# A nanobody against a Knr4/Smi1-like protein

The chemical problem at this site is to cover greasy side chains without offending the charges around them. The target, a Knr4/Smi1-like domain-containing protein from Pseudomonadota, presents leucine, proline and aromatic rings among glutamate-rich loops and exposed backbone. Every structure and binding effect here comes from computational prediction, not experiment.

Target sequence: MFIPNGKADLQSIINFEHEFHFQIPDDYRKFLQDSNGGACKNSQIKSQELGDLLIDYLFGLDGVDELNLRFWKNELKSEIPQDSLIIGSDSGGGFLLLCLEEGLEGIYYYDHSYLFESSSDTRNTYFIFSTFHELYLELKK

Starting nanobody: QVQLQESGGGLVQPGGSLRLSCAASGTDFNTDFGGWYRQAPGKERELVASILSGGYTKYAESVEGRFTISRDNVKNTLYLQMNSLKPEDTAMYYCRDYVYGSWGQGTQVTVSS

Folding the sequences together gives this model.
Amino acid sequence: MFIPNGKADLQSIINFEHEFHFQIPDDYRKFLQDSNGGACKNSQIKSQELGDLLIDYLFGLDGVDELNLRFWKNELKSEIPQDSLIIGSDSGGGFLLLCLEEGLEGIYYYDHSYLFESSSDTRNTYFIFSTFHELYLELKK
Amino acid sequence: QVQLQESGGGLVQPGGSLRLSCAASGTDFNTDFGGWYRQAPGKERELVASILSGGYTKYAESVEGRFTISRDNVKNTLYLQMNSLKPEDTAMYYCRDYVYGSWGQGTQVTVSS
């Protein structure tokens, strides 16, 4: 069950795009206009490598702190690709990352907590879907 | 001022190998999210390989099985091991730091008999 936050107006979305110098994909823009994020109750997505992921929230504009797209964009700007957004979270503290970098476009699961492990690579980034629309359809099931 | 510097390019015969390196002269290089791109004369730049946080890798179909991207987070250096090189791999190769959006100036790889 998905509980939308509300609706983002177009000017708020345009301001966000100008502030961070990228263009939101059309399917995600429509989602922000229609729902502006929201709470995901009992929403599991299946991933090829991770099995079931329990997603808690999709973030929006004009929310408080950690539910706000700007918060995570600013908080993680030196840690994630500049042409990307943290758009949601799972129950265990992992993130959904919308990547817009050429050749890498898509939705990824990104477990930020692995950034505290010493120098060894531990898998914490996984490709999930090619588009936001695919993610959203899965969340509504 | 961050400048990415590629090295390791050159002239090689078909079937040969090269290892490209990419390092920064400043403190604003983040190898957790990096990639290699290439551009041949008259063609658009294309992704060759990317490595993301935790070691997720993606390769162009044309190089998969032959090229290996890796990194050394202690040295903040990105690598591309290129094996079984073909004339079609001839291009200028560029590294990119996705976090800071930096590009290198490129290193030429030429594969000819």

Numbering runs sequentially along each chain rather than by an antibody scheme. Mutations are always in the binder, and each trial builds on the current lead, initially the starting nanobody.

## CDR3 and the flanks of CDR2

The first trial is Y98P, in CDR3. The tyrosine lies against target P81, E101 and L104, and its backbone hydrogen-bonds to that of target Q82. When the mutation is modeled, the complex is about as stable as before, so Y98 stays. Proline gives up L104 but keeps P81, E101 and the backbone bond, which may be enough to anchor the loop.

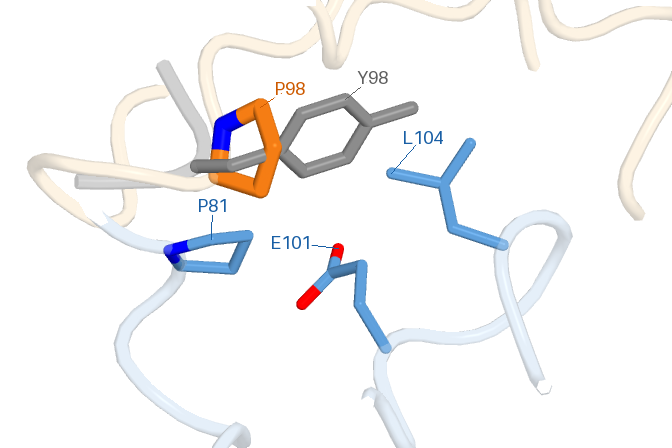
Y98P beside target P81, E101 and L104, with the old side chain gray, the new one orange and target residues blue, as in all close-ups. The close-ups each come from a single predicted structure, whose polar contacts are dashed; some don't hold up in repeat predictions, and the text doesn't count them.

Next come S50I and K58H in CDR2. Both original residues touch target L104, and K58 also hydrogen-bonds to the backbone of target G103. Of the two designs, the current lead is the better predicted binder. The variant has no reliable placement on the target. A branched isoleucine could crowd this loop, or histidine could fall short of it; the pair cannot separate these possibilities.

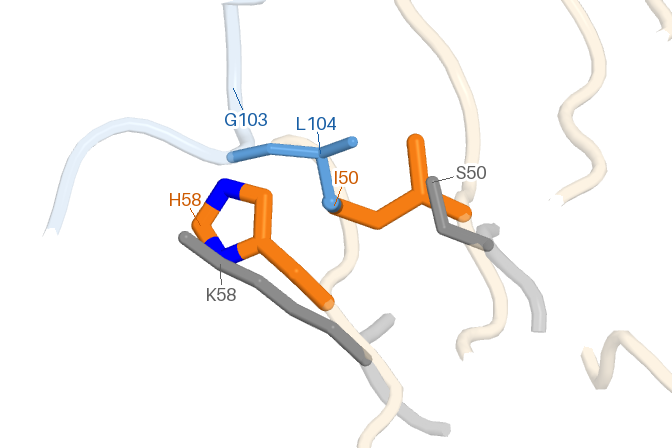
S50I and K58H with target G103 and L104.

G54W puts a large ring in the CDR2 turn, where glycine makes backbone hydrogen bonds to target R123 and N124. Predicted binding deteriorates, and the mutation is dropped. The model settles on no clear binding mode, plausibly because so close an approach leaves no room for tryptophan.

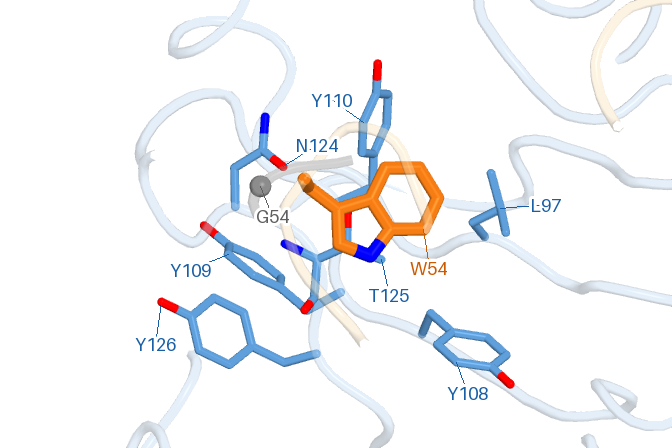
G54W, laid onto the earlier design's pose, near target Y108, Y110, N124 and T125.

## The rim of CDR3

Y100L changes a residue that only grazes target S78 and Q82. If we introduce it, we see tighter predicted binding, and it becomes the current lead. Leucine itself just brushes Q82, while framework L47 picks up target L104. The local contacts do not really explain the gain.

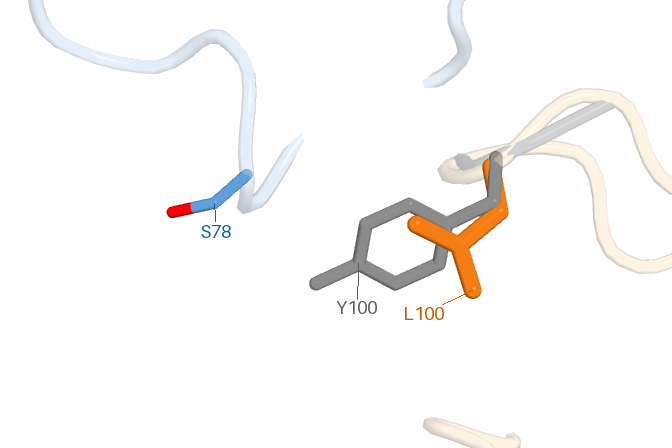
Y100L near target S78.

## The CDR2 turn

S53G and K58R come together. S53 hydrogen-bonds to target N124 and, through its backbone, to T125; K58 rests on target L104 and bonds to the G103 backbone. Against the current lead, the pair is predicted to lose heavily, and no convincing complex forms. Both ends of CDR2 are disturbed at once, so neither mutation can be singled out.

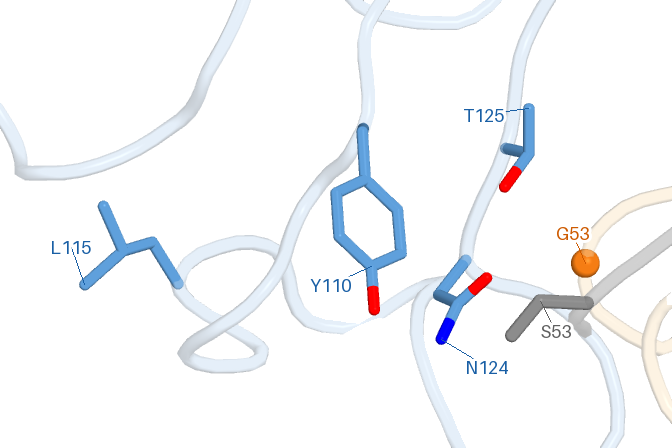
S53G with target Y110, L115, N124 and T125.

L52A trims a leucine that sits on target Y108 and T125. With it in place, predicted binding is stronger, and it is carried forward. The nanobody shifts: A52 meets target L104, and CDR1's F33 gains L104 and T125. Framework Y37 and R45 let go of target E102, which L47 now touches. Leucine was probably propping the binder away from a better nonpolar fit, one worth more than the lost salt bridge.

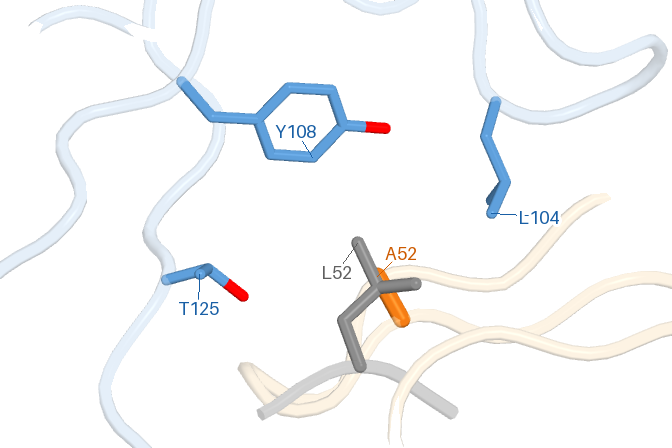
L52A with target L104, Y108 and T125.

S53G returns, now with G55D. In the current lead, S53 hydrogen-bonds to target T125, and G55 has no consistent partner. The modeled complex is stabilized, and both mutations are kept. The G53 backbone bonds to target R123, A52 moves from L104 to target Y108, and binder R96 forms a salt bridge with target E101. D55 makes no lasting contact. A reshaped turn may be responsible, though the credit cannot be divided. The contrast with the earlier S53G trial could reflect either K58R or the intervening L52A.

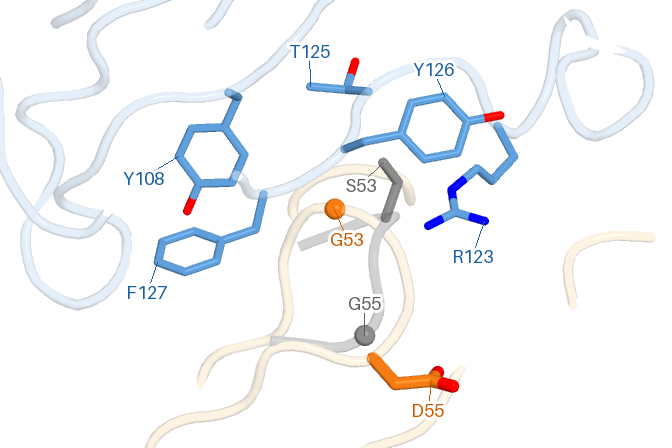
S53G and G55D near target Y108, R123 and T125, with the old binder laid onto the new pose.

G53H puts a side chain back on the glycine whose backbone bonds to target R123. The current lead is by far the better predicted binder of the two. Yet histidine looks busy, bonding to the target backbone from D121 to R123 and to N124. Meanwhile A52 slips from target Y108 back to L104, so accommodating the ring may cost the better seating. Added hydrogen bonds also have to repay the loss of water.

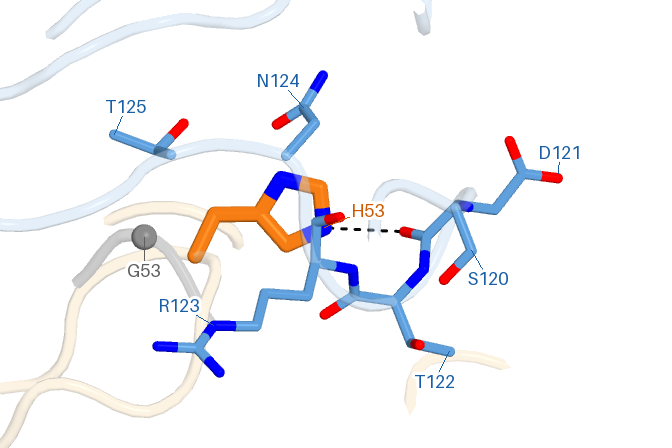
G53H along target D121 to N124, with the old binder laid onto the new pose.

## The aromatic patch and the CDR3 contacts

Y56R and Y98L replace tyrosines on separate parts of the interface. Y56 leans on target F127, while Y98 covers target P81, E101 and L104. Predicted binding deteriorates sharply. R56 reaches target Y108 and the backbone of L104 and E105, but L98 keeps only the backbone bond to Q82, and F33 loses L104. New polar bonds apparently cannot make up for the lost packing.

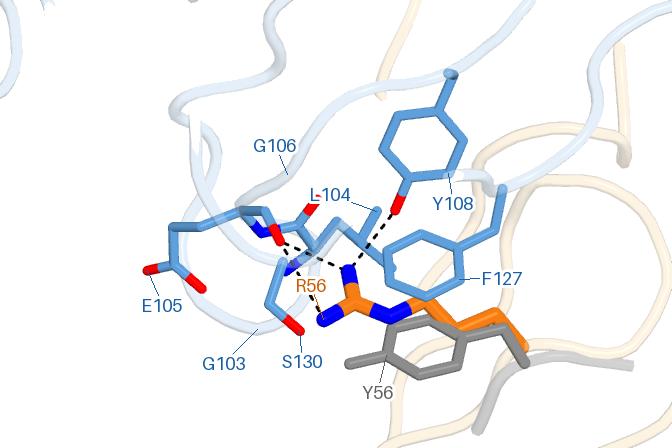
Y56R with target L104, E105, Y108 and F127.

Y56F removes the hydroxyl from the ring on target F127, and the accompanying G101S changes a CDR3 glycine that skims target Q82. If we introduce both, we expect looser binding, so neither is kept. F56 touches Y108 as well as F127, and the backbone bond to Q82 passes from binder L100 to V99. That hints at a disturbed CDR3, but the missing hydroxyl could equally matter.

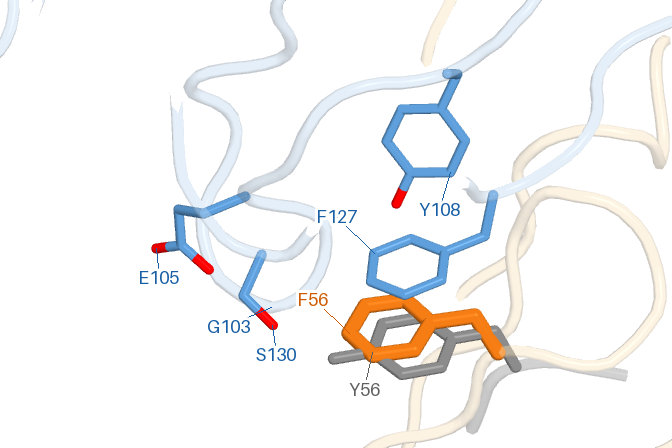
Y56F with target E105, Y108 and F127.

Y56H is paired with V99S. Y56 contacts target F127, and V99 lies along target S78, E79 and I80. Against the current lead, the variant likely ties on binding, and the lead stands. Histidine preserves the ring contact with F127, whereas serine only skirts its loop. Unless the effects cancel, valine's packing is dispensable and a smaller polar ring serves at 56.

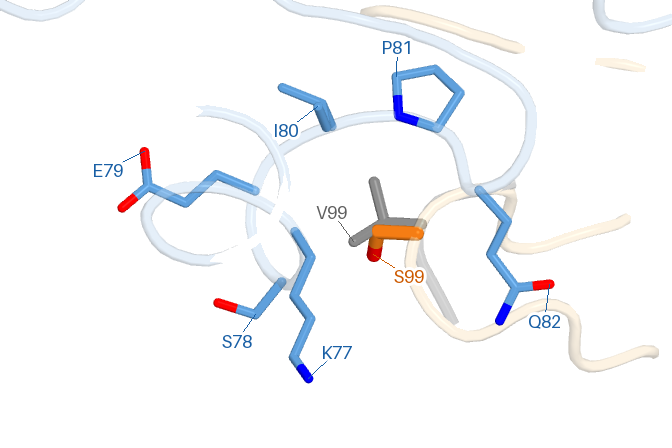
V99S along target K77 to Q82.

## CDR2 against the target's loops

S50D charges a serine that now hydrogen-bonds to the backbone of target G103 and fits against G103 and L104. With aspartate in place, predicted binding is far weaker, and the model cannot place the binder with confidence. A carboxylate cannot donate the hydroxyl's hydrogen bond, and it would probably be partly buried beside an already acidic loop.

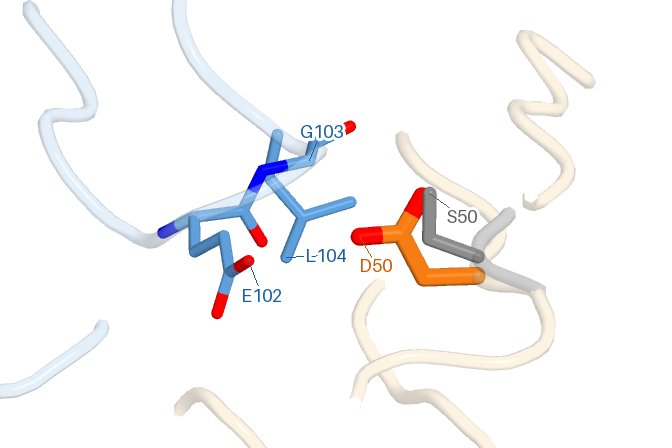
S50D, laid onto the earlier design's pose, with target E102, G103 and L104.

G53N again fills the position whose backbone bonds to target R123. When it is modeled, the complex is destabilized. Asparagine hydrogen-bonds to target R123 and N124, but A52 leaves Y108, F33 leaves L104, and the R96 salt bridge goes. As with histidine, local bonds seem to come at the expense of the wider fit.

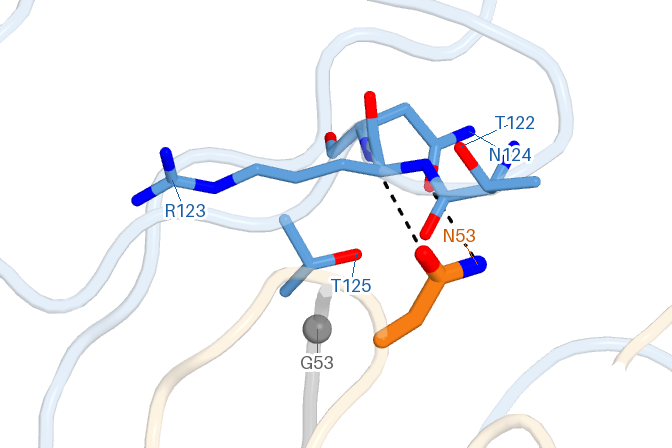
G53N with target T122 to T125, with the old binder laid onto the new pose.

## The nonpolar surface around target L104

Y98F removes just the hydroxyl from the tyrosine on target P81, E101 and L104. Of the two, the current lead is predicted to bind better. Phenylalanine retains E101, L104 and the Q82 backbone bond but loses P81. Since proline kept P81 and tied, albeit in the starting design, that contact may matter more than aromaticity itself.

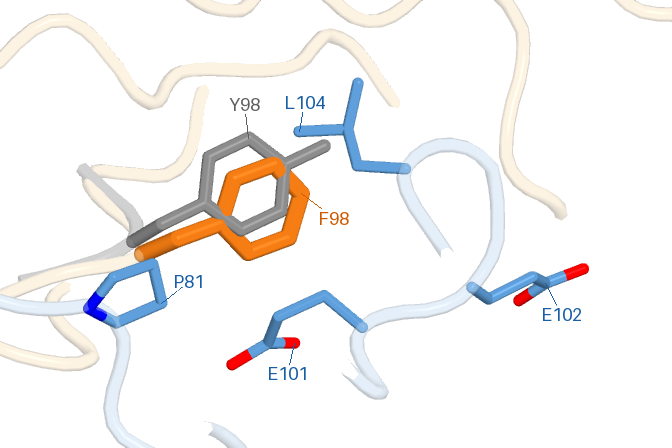
Y98F with target P81, E101 and L104.

A52D places a charge where alanine's methyl meets target Y108. Relative to the current lead, predicted binding declines. Aspartate still touches the ring but finds no polar partner, so it probably pays for shedding water and gets little back.

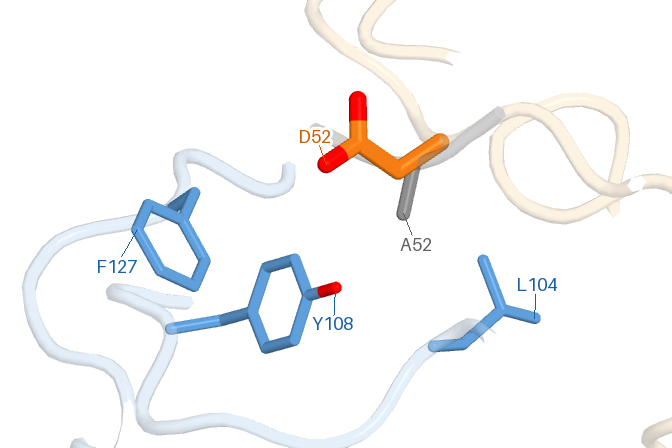
A52D with target L104, Y108 and F127.

Y98E swaps the ring spanning target P81, E101 and L104 for an acid. If we introduce it, predicted binding becomes much looser. Glutamate keeps L104, loses P81 and sits close to the like charge of E101, while binder L100 loses its backbone bond to Q82. Repulsion on top of lost packing would account for the size of the drop.

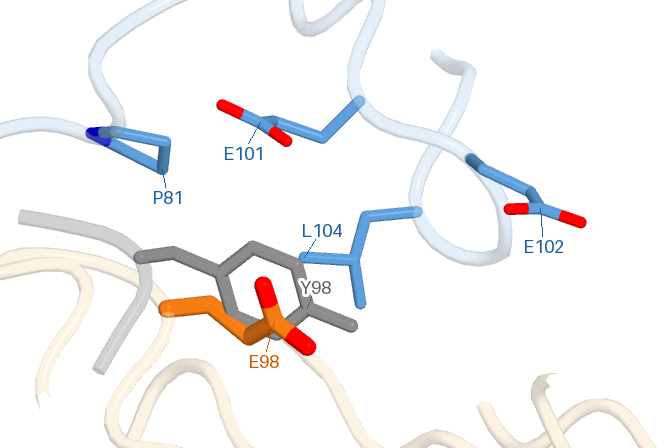
Y98E with target P81, E101, E102 and L104.

## The CDR2 turn and the CDR3 contacts

G53N is combined with Y56N, altering both the backbone contact with target R123 and the ring on target F127. The pair likely loses on binding to the current lead. N53 bonds to R123 and N124, and N56 leaves F127 for target Y108 and the T125 backbone. The A52 contact with Y108 and the R96 salt bridge vanish, as with G53N alone, so position 53 may be explanation enough.

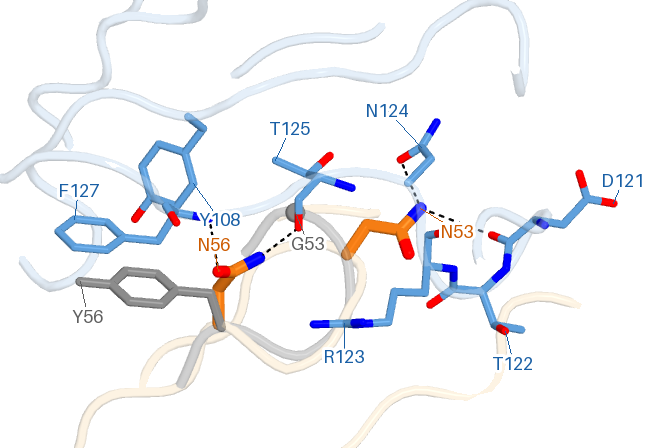
G53N and Y56N near target Y108, R123, N124, T125 and F127, with the old binder laid onto the new pose.

Y98L now appears alone, replacing the tyrosine that covers target P81, E101 and L104. With leucine there, predicted binding is weaker than for the current lead. It keeps E101 and the Q82 backbone bond but misses P81 and L104, and the R96 salt bridge is lost. Hydrophobicity without the right shape seems insufficient. The loss is milder than in the pairing with Y56R, suggesting that arginine carried its own cost.

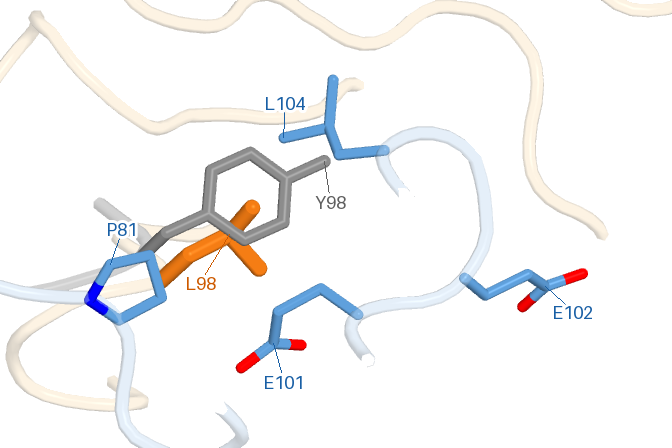
Y98L with target P81, E101 and L104.

## What this target wants

The best design carries L52A, S53G, G55D and Y100L. It is predicted to bind far better than the starting nanobody, with a confidently modeled interface.

Final nanobody: QVQLQESGGGLVQPGGSLRLSCAASGTDFNTDFGGWYRQAPGKERELVASIAGGDYTKYAESVEGRFTISRDNVKNTLYLQMNSLKPEDTAMYYCRDYVLGSWGQGTQVTVSS

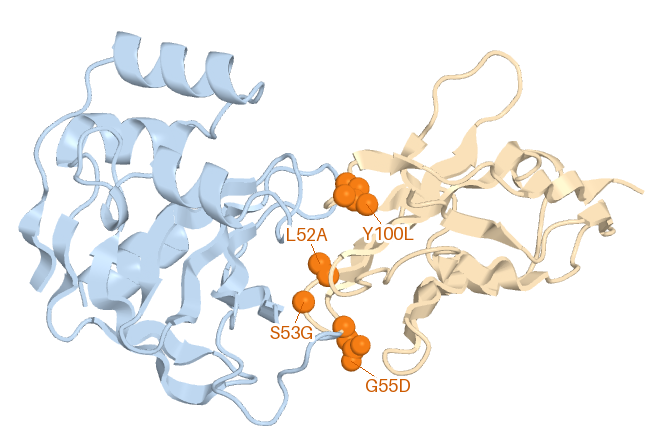
The final complex, with the target pale blue, the binder pale orange and side chains that differ from the start as orange spheres.

The predictions favor a nonpolar center. Binder F33 covers target P81, L97, L104, Y108 and T125, and Y98 spans P81, E101 and L104 while pairing its backbone with Q82. Around them, binder D32, K58 and R96 form salt bridges with target R123, E105 and E101, respectively. D32, F33 and R96 are never mutated, so their importance rests on the modeled contacts alone.

In CDR2 the predictions favor small residues: a serine donor at 50, alanine at 52, and glycine at 53 and 54. Tyrosine suits 56, against target F127, and histidine may serve too. At the rim, leucine is preferred to tyrosine at 100, and 99 appears tolerant.

They disfavor acids at 50, 52 and 98, bulk in the CDR2 turn, and replacements at 98 that abandon target P81. On this surface, extra hydrogen bonds repeatedly fail to improve predicted binding when the surrounding packing is disturbed.